Engineer: The target is the broad specificity phosphatase PhoE: MPIRLSFICHARTEAQRLGRFAVDESVEPKGLLLAAELSARLKKPVRILCAPETRALQTAHALGGDIEIVPALGDYDVGDWQGQRLSDLQQSMPQVLANWINNPFSAPHGGESVQDLCLRVSAWLDEFREEGHFAVVTHPFVIRAAILHALAAGTASFNLIDVEPLSVVDLRFNERWRLRV

The starting minibinder is: MKDLDLEEKVFLILAEYIKYALAGGNPEEKTKELAKELGVSEKTYKSLKSLAEDILRKKEGEWAIKLKNKENGKKELFLVEFGKKDIEIEKVN

Analyst: Every structure and effect here comes from a prediction model's assessment of the interface, not from measurement.

Engineer: What does the binder mutation E62V do?

Analyst: E62, in the first strand, rests against target P29 and makes a backbone hydrogen bond to target Q58. With valine, computed binding goes up, and this variant becomes the current lead. V62 keeps the hydrogen bond and gives up the P29 contact. Valine's preference for strands may help hold the backbone in place.

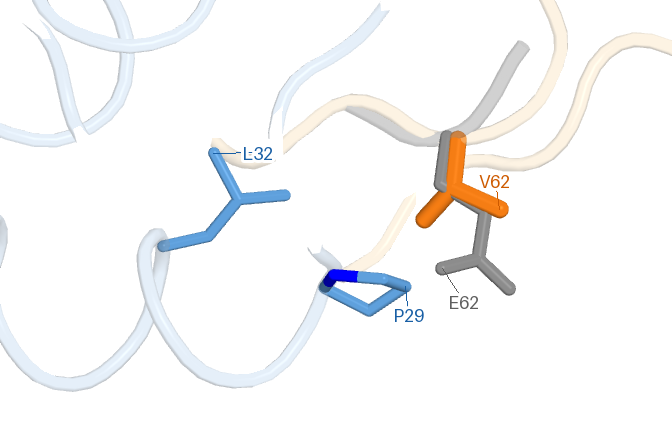
E62V is shown near target P29 and L32, with the old side chain gray, the new one orange and target residues blue. These views use one predicted model apiece and draw its polar contacts as dashes; the text counts only contacts that most of the models share.

Engineer: How about K66W, along the same strand?

Analyst: K66 hydrogen bonds to target S39 and the backbone of target A36. The variant ranks far worse and is dropped. Tryptophan lies against A36 and bonds to the backbone of target A62, but both lysine bonds disappear, and binder L77 loses target L33. The large ring probably fits poorly here.

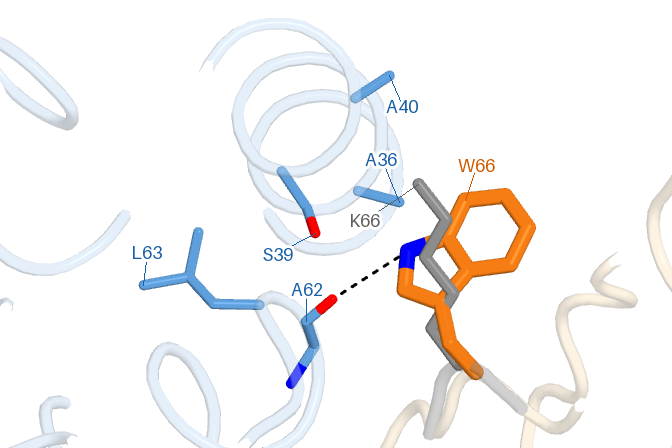
K66W is shown with target A36, S39, A40, A62 and L63.

Engineer: What happens with E60T/I65T?

Analyst: Binder E60, in a loop, only grazes target S26, and I65, in the first strand, just reaches target H61. Computed binding goes down sharply, so the lead stays. The model cannot place this variant reliably. Such light contacts don't explain the loss, and neither mutation can be blamed alone.

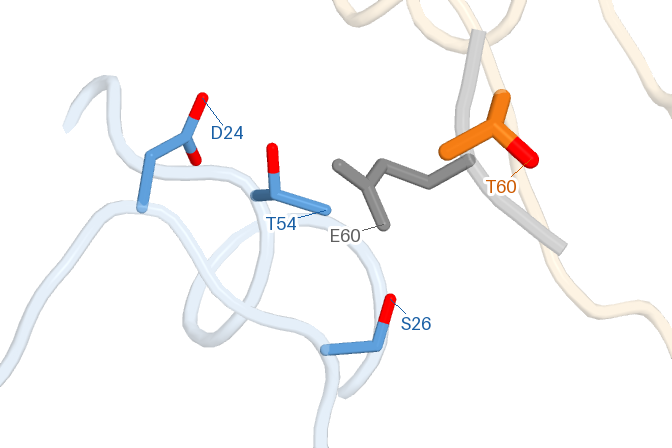
E60T is overlaid on the earlier design's pose, near target D24, S26 and T54.

Engineer: And D54Q, in the binder's third helix?

Analyst: D54 sits against target L57 and hydrogen bonds to target H61. Glutamine is computed to be strongly unfavorable and is not kept. It retains L57 but loses the bond to H61. Binder W63 also leaves H61, binder K66 releases target S39, and binder K58 switches from the backbone of target P52 to that of D24. The short carboxylate may engage the histidine in a way that aligns its neighbors.

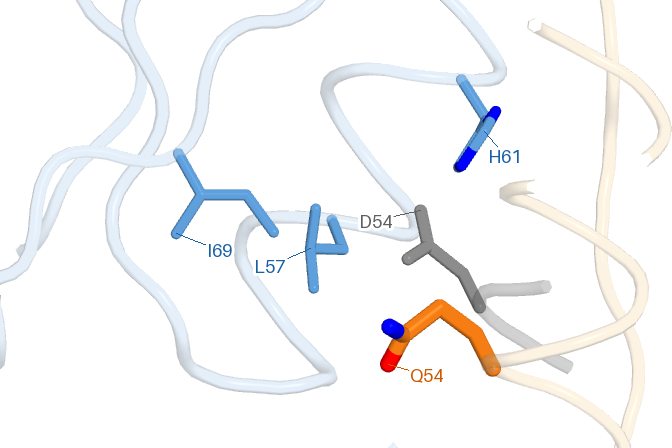
D54Q appears beside target L57, H61 and I69.

Engineer: What about L51Q, a helical turn away?

Analyst: L51 leans on target H61. This variant ranks far worse than the current lead, and no dependable bound arrangement emerges. A polar amide is probably a poor substitute for leucine's nonpolar surface against the histidine ring.

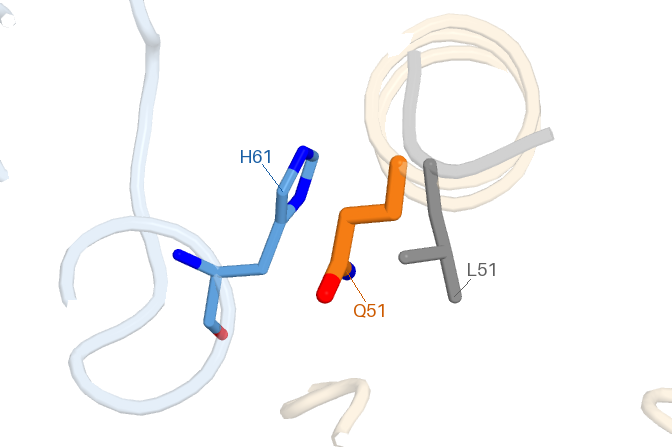
L51Q is laid onto the earlier design's pose beside target H61.

Engineer: Suppose the mutation is L51M.

Analyst: That swaps the leucine touching target H61 for a longer, unbranched nonpolar residue. Computed binding goes down, so leucine stays. Methionine still meets H61, and the contacts alone don't explain the difference, though its flexibility may make the packing less snug.

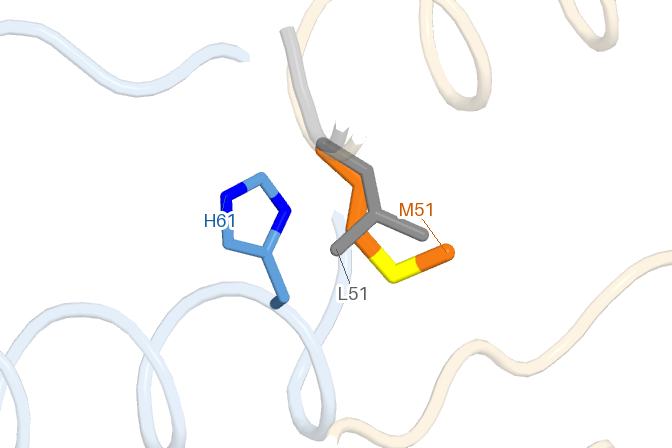
L51M is shown next to target H61.

Engineer: And L51V?

Analyst: Here the leucine against target H61 gives way to a shorter branched side chain. It ranks worse and is set aside. Valine reaches H61, but binder L77 loses target L33. Being nonpolar seems insufficient, and leucine's length and shape may set how the binder seats.

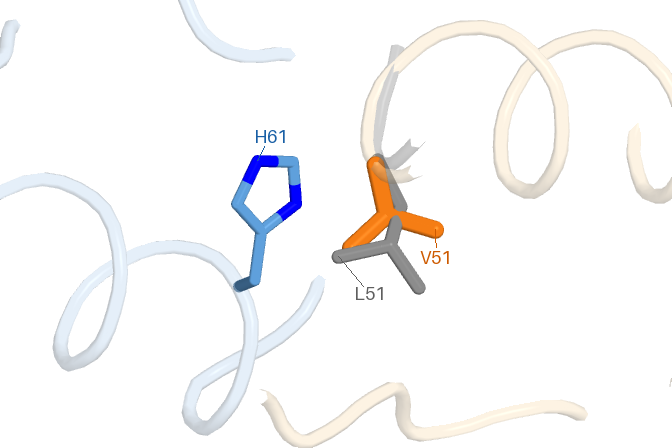
L51V is drawn with target H61.

Engineer: How does S47Q fare?

Analyst: S47, also in the third helix, has no lasting contact with the target. The mutation is computed to be favorable and joins E62V in the current lead. Glutamine brushes G64 and G65 in a target loop. Its extra length probably lets it reach a surface that the glycines leave exposed.

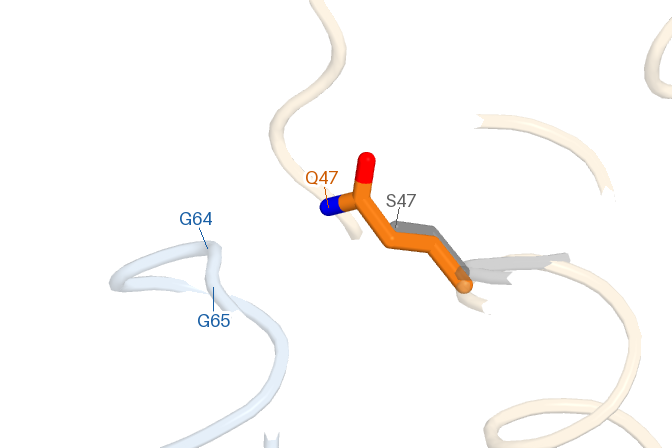
S47Q is shown near target G64 and G65.

Engineer: What does D54L give?

Analyst: It removes the aspartate that touches target L57 and bonds to target H61. Computed binding goes down steeply, and D54 stays. Leucine contacts target T54, L57 and Q58. Binder Q47 gains a hydrogen bond to the target G65 backbone, binder S50 gains one to H61, and binder K58 forms a salt bridge with target D24. However, K58 loses target P52, and binder W63 loses L57 and H61. As with glutamine, the arrangement around W63 is disturbed, and the added contacts apparently cannot compensate.

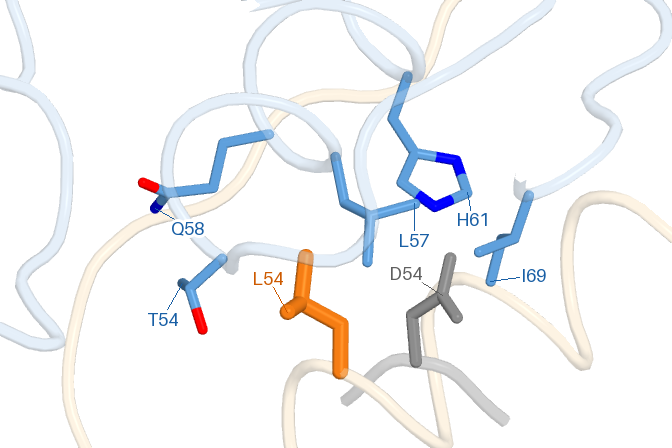
D54L appears among target T54, L57, Q58, H61 and I69.

Engineer: What about W63F/K75N?

Analyst: W63, in the first strand, lies across target T54, L57, Q58 and H61. K75, in the second, sits near the like-charged target K44. The pair ranks far worse and is discarded, with no reliable placement on the target. Removing a repulsion seems unlikely to hurt, so the smaller ring is the likelier cause, but the two mutations are not separated.

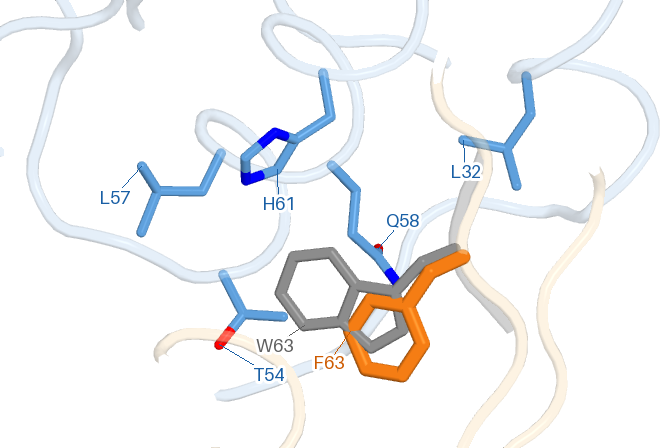
W63F is shown with target L32, T54, L57, Q58 and H61.

Engineer: How does L51Y compare with the current lead?

Analyst: An aromatic ring replaces the leucine resting on target H61. This is computed to be highly unfavorable, and the model finds no convincing way to dock it. Tyrosine may be too bulky. Leucine stays, apparently suiting this spot better than polar, flexible, shorter or larger alternatives.

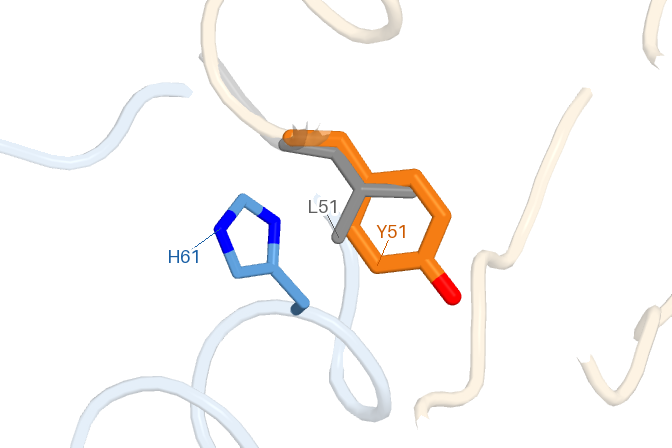
L51Y is superimposed on the earlier design's pose beside target H61.

Engineer: And K68W/L77G?

Analyst: K68 makes no persistent target contact, while L77, in the second strand, covers target L33 and A36. Computed binding goes down, and neither mutation is kept. Neither new residue holds a contact with the target. The lost leucine packing is a plausible cause, and glycine may loosen the strand, though a role for W68 cannot be excluded.

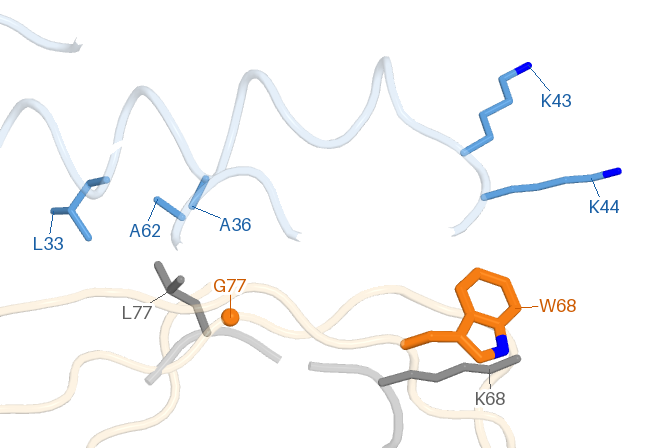
K68W/L77G is shown with target L33, A36, K43, K44 and A62.

Engineer: What comes of E60D/L77Y?

Analyst: E60 skims target S26, and L77 provides that packing on target L33 and A36. The variant ranks far worse, leaving the lead unchanged. D60 lightly touches target S26 and Q58. Y77 sits on A36 and bonds to its backbone but misses L33, while binder K66 loses its hydrogen bonds to the backbones of target A36 and H61. Tyrosine may displace the lysine, although its effect is not isolated.

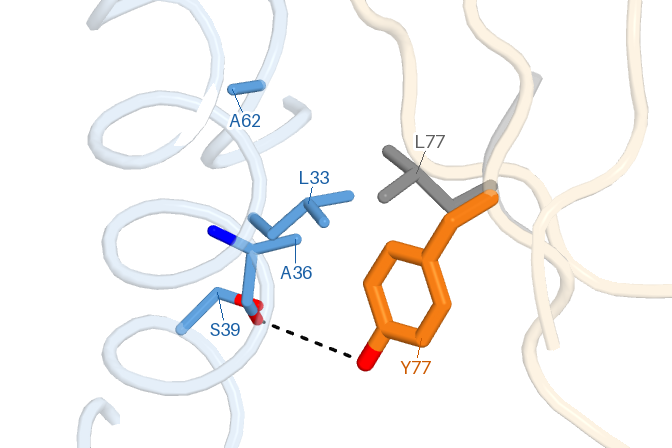
L77Y appears near target L33, A36, S39 and A62.

Engineer: What about M1S/K46R?

Analyst: M1, at the binder's tip, has no stable target contact, and K46, in the third helix, forms a salt bridge with target D66. Computed binding goes up, and both mutations enter the current lead. S1 stays unengaged, and R46 keeps the bridge. Arginine's broad charged group may pair better with the carboxylate, but the contacts are unchanged and the credit belongs to the pair.

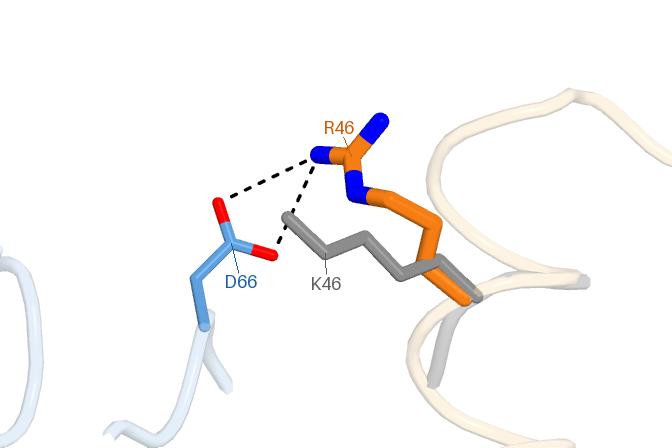
K46R is shown beside target D66.

Engineer: How does K58E do?

Analyst: K58, in the third helix, hydrogen bonds to the backbone of target P52 and rests on target T54. The charge reversal is computed to be unfavorable, so lysine stays. Glutamate touches and hydrogen bonds to T54, but it loses P52 and lies near the negative target D24. Binder L77 also loses target L33. Repulsion and the missing donor for a backbone carbonyl probably both contribute.

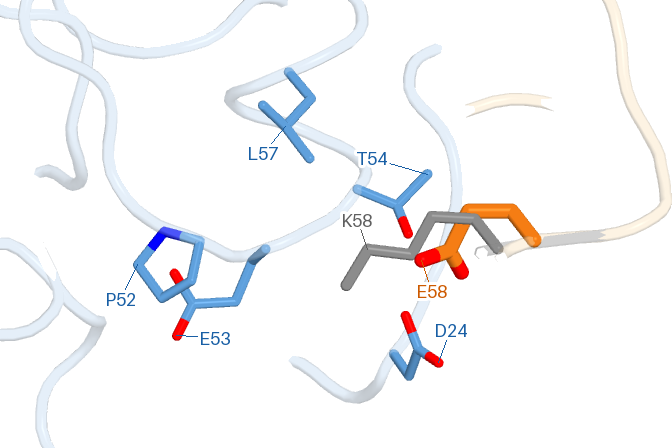
K58E is drawn with target D24, P52, E53, T54 and L57.

Engineer: And D54L/K66L?

Analyst: D54 holds target L57 and H61. In the current lead, K66 hydrogen bonds to target S39 and the A36 backbone, pairs backbone to backbone with H61, and touches target L63. The variant ranks far worse and is dropped, with its position on the target uncertain. D54L was already very unfavorable alone, so this says little about K66L.

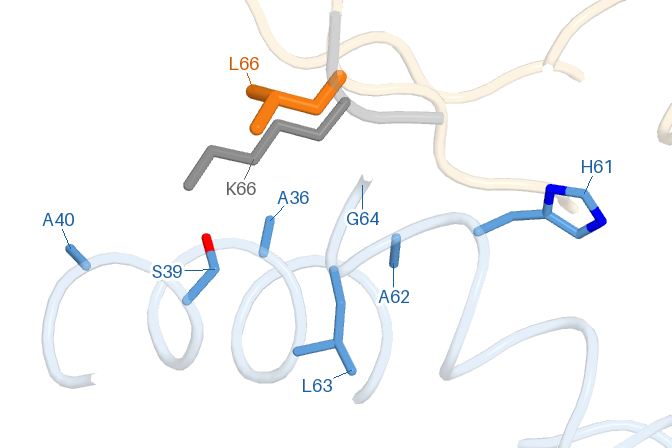
K66L is overlaid on the earlier design's pose, near target A36, S39, H61 and L63.

Engineer: What does E37K/K66L/N72T do?

Analyst: E37, in the second helix, and N72, in a loop, have no regular target contacts, while K66 engages target A36, S39, H61 and L63. This variant ranks better and becomes the current lead. K37 and T72 remain unengaged. L66 keeps the backbone bond to H61 and the packing on L63 without lysine's side-chain bonds. Binder A64 stops packing against target A62, and binder V92 leaves target L33. Lysine's polar tip therefore seems dispensable, and leucine may fit where tryptophan did not. No new contact explains the gain, and no single mutation can claim it.

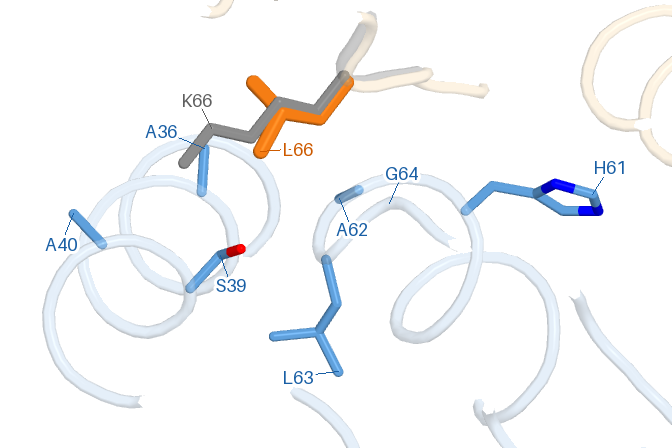
K66L is shown among target A36, S39, H61, A62 and L63.

Engineer: Which design is best overall?

Analyst: The one carrying M1S/E37K/K46R/S47Q/E62V/K66L/N72T ranks far better than the start and has a confidently predicted interface. Its sequence is: SKDLDLEEKVFLILAEYIKYALAGGNPEEKTKELAKKLGVSEKTYRQLKSLAEDILRKKEGVWAILLKNKETGKKELFLVEFGKKDIEIEKVN

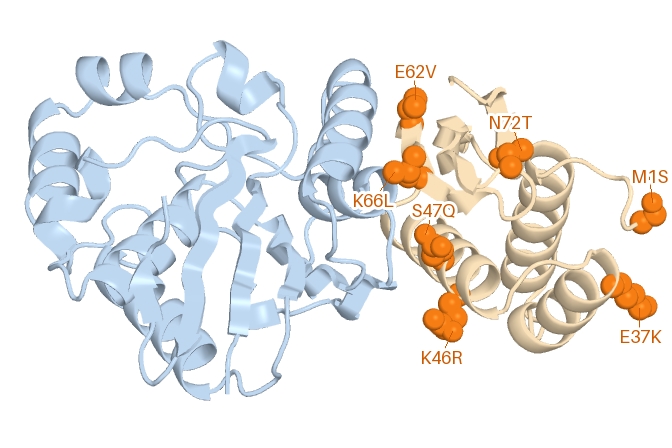
The final complex is shown with the target pale blue, the binder pale orange and side chains that differ from the start as orange spheres.

Engineer: What does this target want from a binder?

Analyst: The predictions favor a close fit around the target helix bearing T54, L57, Q58 and H61. Three binder residues converge on that histidine: a leucine at 51, a short hydrogen-bonding aspartate at 54 and a broad tryptophan at 63, though the tryptophan was only changed as part of a pair. The binder's first strand adds backbone hydrogen bonds from V62, A64 and L66 to target Q58, A62 and H61, and small to medium nonpolar side chains appear to suit those positions.

Around that center, the favored binder has arginine at 46 for target D66, glutamine at 47 against target G65, lysine at 58 for the target P52 backbone, and leucine at 77 over target L33 and A36. The predictions argue against replacing binder L51 or D54, even when contacts are added, and against tryptophan at 66 or a negative charge at 58. With less certainty, because the mutations came in pairs, they also disfavor a smaller ring at 63, glycine or tyrosine at 77, and threonines at 60 and 65.